User: The target is a WXG100 family type VII secretion target from Gordonia.

Target sequence: MTRIHRIDLDQFDRVVRLMASFEEALEDAEIELAKITTDLPKSWEGTTADAFFDESADWTAAAKESRDELKRLRAVGEMIITNYHRAFRANAQMLNGL

Starting minibinder: MSKKLLKKFIIRILEEFEDILEEAEELEEELEEDDPDGDPDDWKEKVLKKLRENAIKNIDFIDAILKFVEQ

Predicted structure:
């Protein structure tokens, strides 16, 4: 049970857009990391290189999990907005006698 | 040459996450001012907190990679 029936739509939309920006940044980082790992193995070997590749793999897995979670949260947010618009429109029609 | 190009790409990615962190922090401050009742279950607040925490982790990782490449 919430006190507020209305949502600050501008703020909500900014949050949704920020989520999309974050997902894009993760994708960009994954692409650039792949370039780094492709270029470095040719000229770089040893224990330090092995550690770098292990850390990069761990980050890539975590990044994919983060992207999946953010997609689910964004879908929830889009549903909230859609339901709000339906409720707002119905309330406006009732007030106007339509 | 290759190292210079890699550093440039890494720095660009670091800047992207730093920008996201700054915007998330600004939005979190706006929510606190606009909602004096402080509803902790607000979807917006939960999402922004997750974005901030994840941005910090990514900034830390990208910074470590940059220092590693500089060796």
């Amino acid at each position: 049970m919430t006190r507020i029936h209305r949502i600050d739509l501008d703020q909500f939309d900014r949050v949704v857009r920020l989520m999309a920006s974050f997902e894009e940044a993760l994708e960009d980082a994954e692409i650039e990391l792949a370039k780094i790992t492709t270029d470095l193995p040719k000229s770089w070997e040893g224990t330090t290189a092995d550690a770098f590749f292990d850390e990069s793999a761990d980050w890539t897995a975590a990044a994919k999990e983060s992207r999946d979670e953010l997609k689910r949260l964004r879908a929830v947010g889009e549903m909230i907005i859609t339901n709000y618009h339906r409720a707002f429109r119905a309330n406006a029609q009732m007030l106007n006698g339509l | 040459m290759s190292k210079k190009l890699l550093k440039k790409f890494i720095i660009r990615i670091l800047e992207e996450f730093e920008d996201i962190l700054e915007e998330a922090e600004e939005l979190e401050e706006e929510l606190e001012e606009d909602d004096p009742d402080g509803d902790p279950d607000d979807w917006k607040e939960k999402v922004l907190k997750k974005l901030r925490e994840n941005a910090i982790k990514n900034i830390d990782f990208i910074d470590a990679i940059l220092k590693f490449v500089e060796q």

Advisor: Nothing here is measured: all structures and effects on binding are a model's predictions.

User: What does E30M do in the binder's first helix?

Advisor: It comes out behind in the prediction. Binder E30 forms a salt bridge with target R14, which neutral methionine cannot do. That loss may be the cause, but the variant cannot be placed reliably on the target. The starting design stays the parent, the best so far.

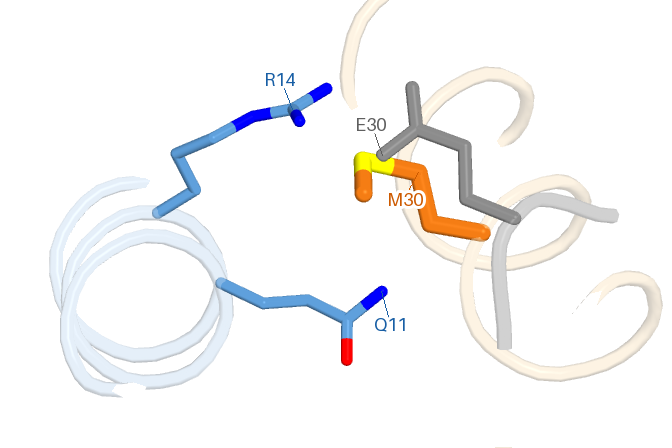
E30M laid onto the parent's pose near target Q11 and R14, with the old side chain gray, the new one orange and target residues blue. Throughout, dashed lines are the polar contacts of just the one model drawn; the description keeps to bonds found in a majority of the models.

User: And F9I+E23K, in the same helix?

Advisor: The pair comes out level and is not kept. Binder position 9 still rests against target E32, and position 23 against target L18. The charge reversal may be tolerated because lysine, like glutamate, offers leucine a hydrocarbon stem.

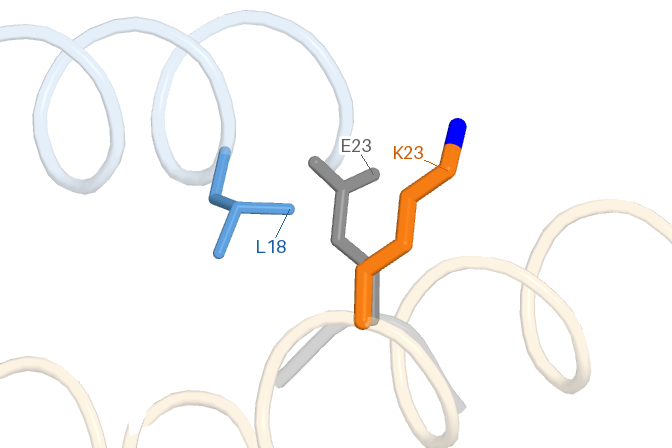
E23K beside target L18.

User: What about F17L+E23H+L51A, across both helices?

Advisor: The prediction is about even, so the parent stays. The binder shifts: position 17 leaves target F22, A25 and L26 for W59, while position 23 moves from target L18 to S21, F22 and A25. Binder L51 nestles among target L18, M19, F22 and L70, whereas alanine only grazes F22. The new pose may compensate for that lost packing.

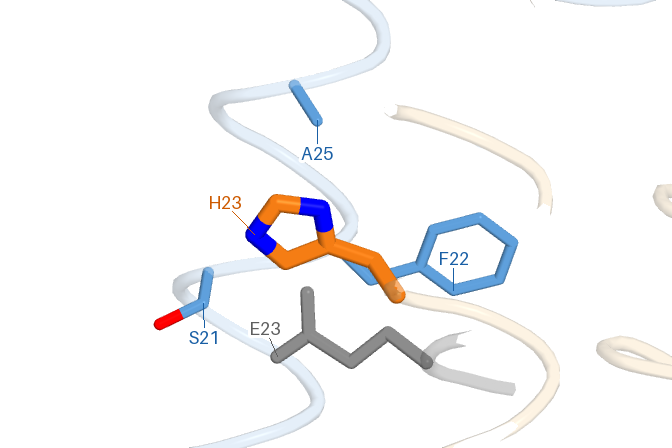
E23H near target S21, F22 and A25, with the old binder laid onto the new pose.

User: How does I62F fare in the second helix?

Advisor: It comes out far ahead in the prediction and becomes the parent. Isoleucine has no lasting contact here, but phenylalanine reaches target A29 and W59, probably filling a hydrophobic space with its larger ring. Elsewhere, binder R12 gains a salt bridge with target E32, while binder F9 loses touch with that residue.

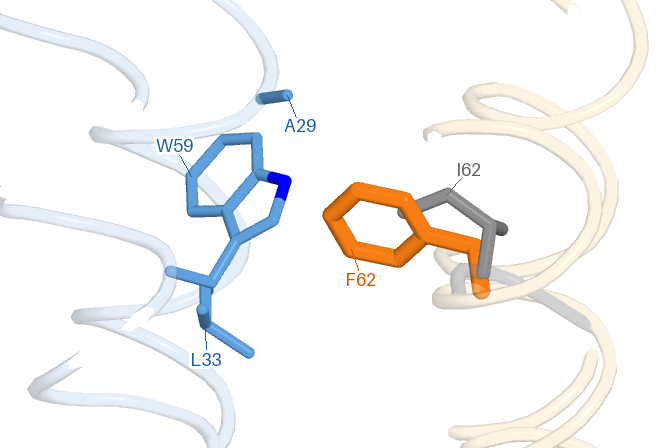
I62F with target A29, L33 and W59.

User: What happens with E23W+W43I+F61M?

Advisor: This round falls far behind in the prediction, and no reliable pose emerges. In the parent's second helix, W43 lies against target F12, V15, M19, G77 and I80 and hydrogen-bonds to the backbone of target L73. Binder F61 meets target L33, E55 and W59. Isoleucine lacks tryptophan's breadth and ring NH, a plausible cost, though any of the three mutations could contribute.

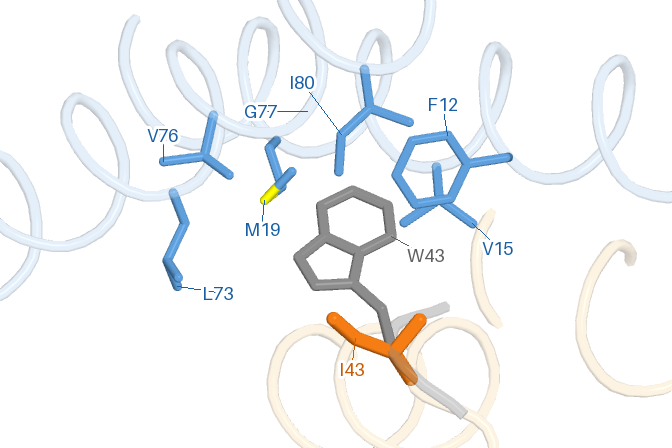
W43I among target F12, V15, M19, L73, V76, G77 and I80.

User: And N54I+F62Y+F68V, all in the second helix?

Advisor: The prediction puts it far behind the parent. Binder position 54 extends its contacts from target F22 to L26, S66 and L70. Binder Y62 keeps target A29 and W59 and adds a hydrogen bond to the A29 backbone. Shrinking binder F68, however, gives up target T48 and F52, leaving W44. That loss or a poorly accommodated tyrosine hydroxyl might outweigh the gains.

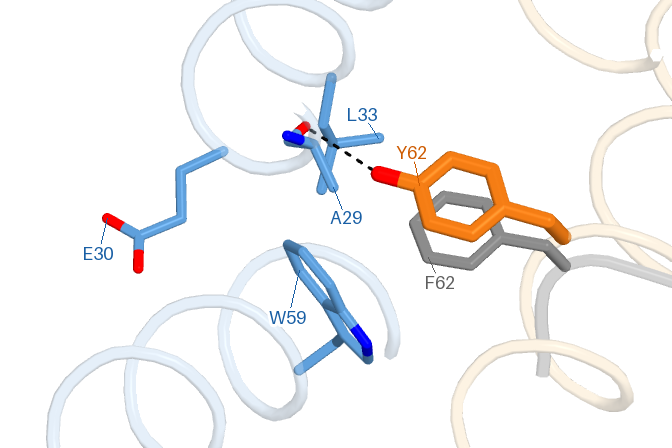
F62Y with target A29, E30, L33 and W59.

User: What does K46L+N54D do in that helix?

Advisor: It comes out ahead in the prediction, and both mutations carry forward. Binder position 46 has no steady partner before or after, and position 54 stays against target F22, so the local contacts leave the gain unexplained. Elsewhere, binder E23 picks up a salt bridge with target R14, which may help.

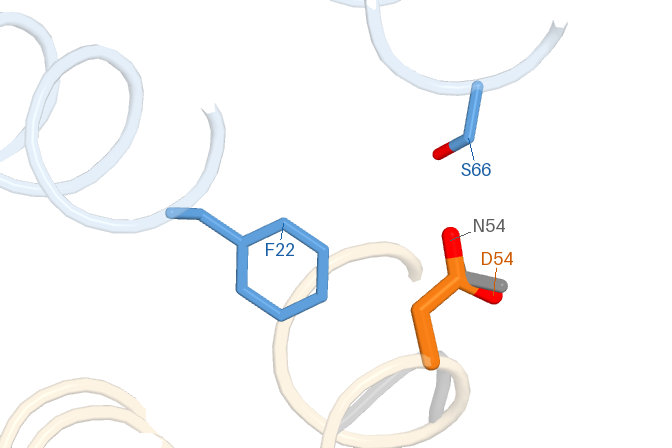
N54D near target F22 and S66.

User: How about R12F+V47P, one in each helix?

Advisor: This pair lands behind in the prediction. Binder R12 trades its salt bridge with target E32 for a phenylalanine that only brushes target D28. Binder V47 sits against target V15 and M19, which proline hardly reaches. Nearby, binder W43 loses those same partners and its hydrogen bond. Proline lacks a backbone NH and may distort the helix, though its effect is not isolated.

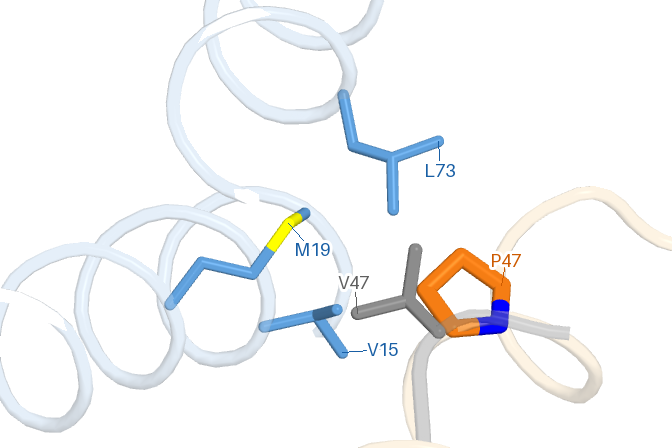
V47P with target V15, M19 and L73.

User: What about F9I alone?

Advisor: It ties with the parent in the prediction and is set aside. Either side chain touches target E32, suggesting that this first-helix contact needs no aromatic ring.

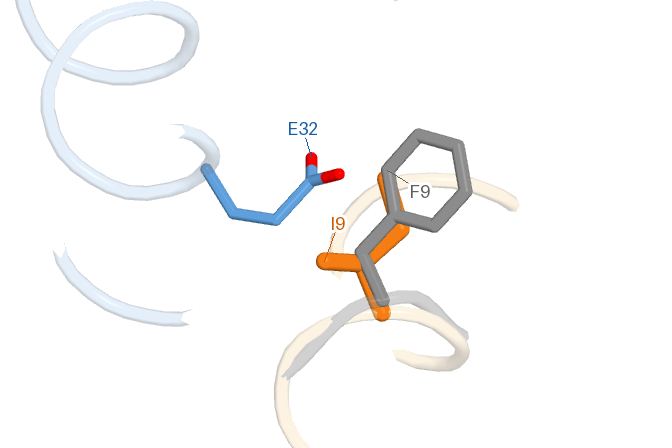
F9I beside target E32.

User: And D39E+N58S+F61D, in the connecting loop and second helix?

Advisor: The trio comes out ahead in the prediction and is the new parent. Binder position 39 has no stable contact either way. Binder S58 preserves asparagine's hydrogen bond to target W59 and also fits against it. Binder D61 keeps target E55 and W59 but loses L33, and its charge lies near the target's acidic E55 and D58, normally a drawback. Meanwhile, binder F17 gains target A29 and W59, and binder D54 hydrogen-bonds to target S66. Smaller side chains may let the helices settle better, but no single mutation can take the credit.

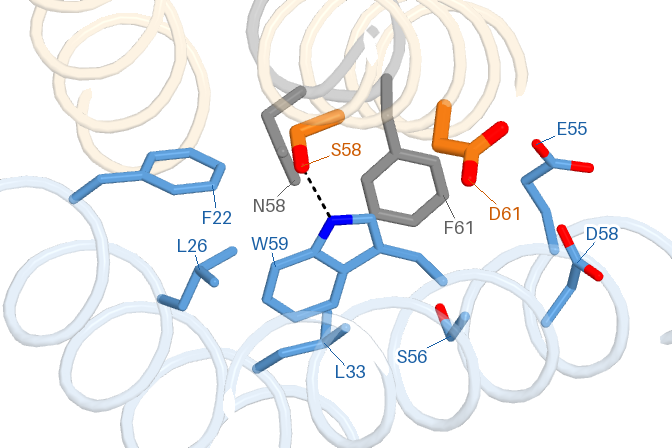
F61D+N58S with target F22, L26, L33, E55, S56, D58 and W59.

User: What comes of E39D+L48Y?

Advisor: It drops far behind in the prediction. In the binder's loop, position 39 goes from no steady contact to skimming target H5. In the second helix, tyrosine touches target V15 as leucine does, while target L18 loses binder I20 and gains binder L27. The bulkier, more polar ring may disturb this patch, but the contacts do not clearly explain so large a drop.

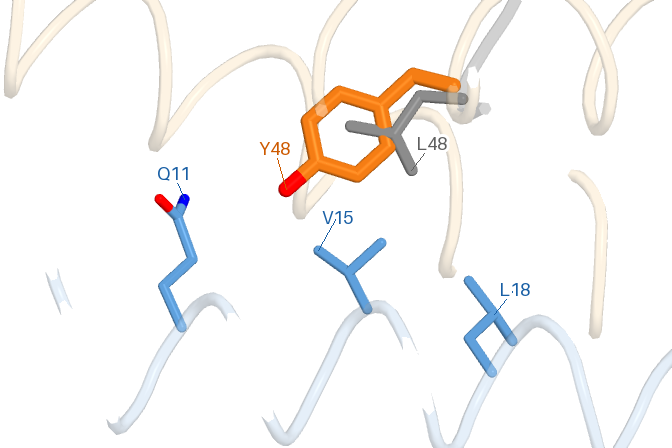
L48Y near target Q11, V15 and L18.

User: How does L6V+L51F+K57N compare?

Advisor: It trails the parent in the prediction. Binder position 6 retains target I36. In the second helix, F51 keeps target L18 and F22 but misses M19 and L70, and N57 forfeits lysine's salt bridge with target D58. Both an ill-fitting ring and the lost charge pair could matter.

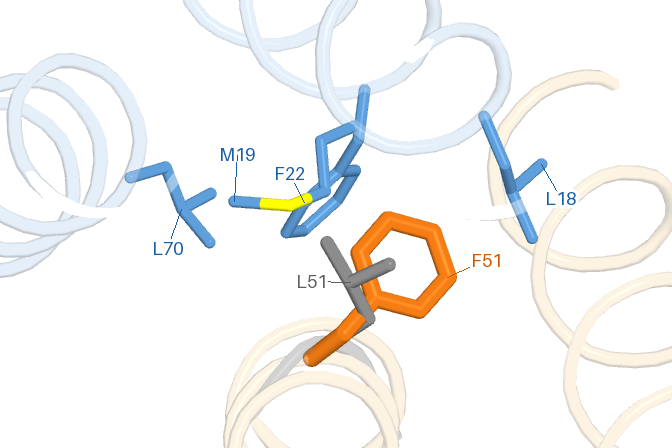
L51F with target L18, M19, F22 and L70.

User: And F68I, near the binder's C-terminus?

Advisor: The prediction shows no real change, so F68 stays. Isoleucine holds on to target A51 and F52 and exchanges T48 for E55. A hydrophobic side chain that still reaches target F52 may be enough here.

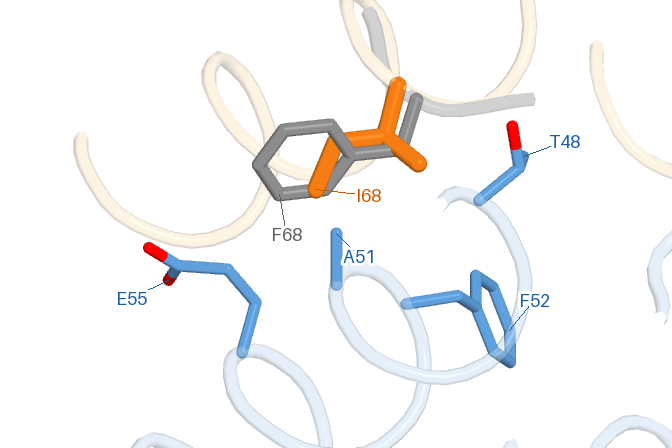
F68I near target T48, A51, F52 and E55.

User: What does L6I+W43F do?

Advisor: It comes out level, leaving the parent unchanged. Binder I6 adds target L40 to the I36 contact. Binder F43 loses the backbone hydrogen bond and target V15 and V16, yet still covers target F12, M19, L73, V76, G77 and I80. Aromatic packing may therefore matter more than that bond.

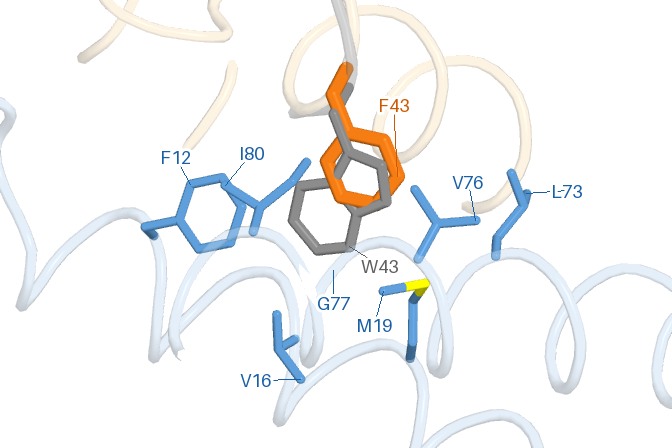
W43F among target F12, V16, M19, L73, V76, G77 and I80.

User: What about P40L, in the binder's loop?

Advisor: It runs even with the parent in the prediction and is not adopted. Proline has no persistent partner, while leucine reaches target F12, I80, I81 and Y84. Losses elsewhere, including binder L31 against target Q11, or a more flexible loop might offset the added packing.

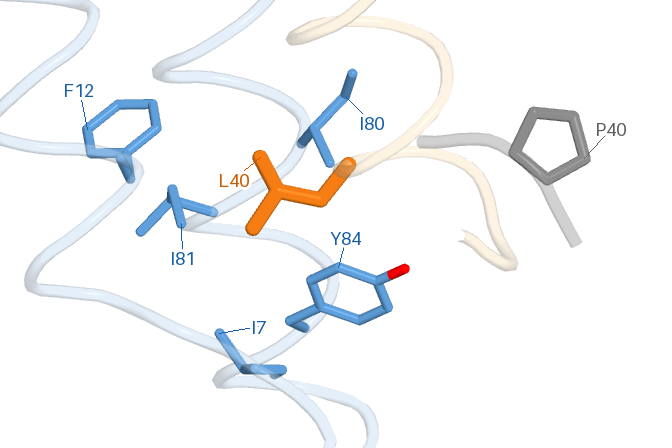
P40L near target I7, F12, I80, I81 and Y84, with the old binder laid onto the new pose.

User: And L6I+W43F+K50V?

Advisor: It comes out neither ahead nor behind, and the parent stands. Binder I6 again adds target L40, and binder F43 keeps much of tryptophan's site, though without the hydrogen bond or target V15, V16 and M19. In the second helix, position 50 switches from target E69 to L73, a suitable neighbour for valine, so its positive charge seems dispensable.

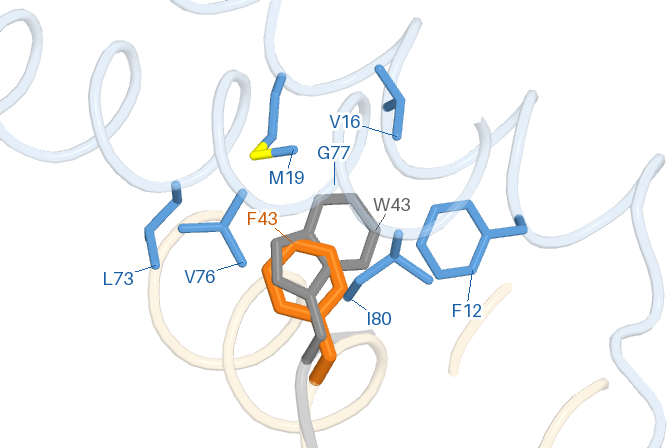
W43F with target F12, V16, M19, L73, V76, G77 and I80.

User: Which design is best overall?

Advisor: The one combining I62F, K46L+N54D and D39E+N58S+F61D. It comes out far ahead of the start in the prediction, with a confidently modelled interface.

Final sequence: MSKKLLKKFIIRILEEFEDILEEAEELEEELEEDDPDGEPDDWKELVLKKLREDAIKSIDDFDAILKFVEQ

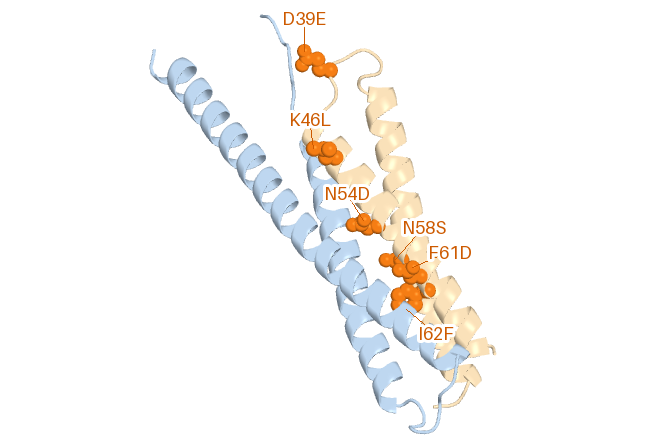
The whole final complex, target pale blue and binder pale orange, with side chains that differ from the start as orange spheres.

User: What does this target want from a binder?

Advisor: The predictions favor a long hydrophobic face spanning both binder helices. The clearest gain is phenylalanine at binder position 62, against target A29 and W59. Binder F17, I20, V47 and L51 cover the patch around target V15, L18, M19 and F22. Binder position 43 suits tryptophan or phenylalanine against target F12, L73 and I80, and position 68 suits phenylalanine or isoleucine against target F52.

Around that face, the favored design pairs binder E30 with target R14 and binder K57 with target D58, while the binder's small polar D54 and S58 hydrogen-bond to target S66 and W59.

The predictions argue against methionine at binder position 30. Less certainly, since they appear only in combinations, they disfavor isoleucine at 43, proline at 47, larger rings at 48 and 51, tyrosine at 62 and valine at 68. Extra contacts alone, as with P40L, need not improve predicted binding.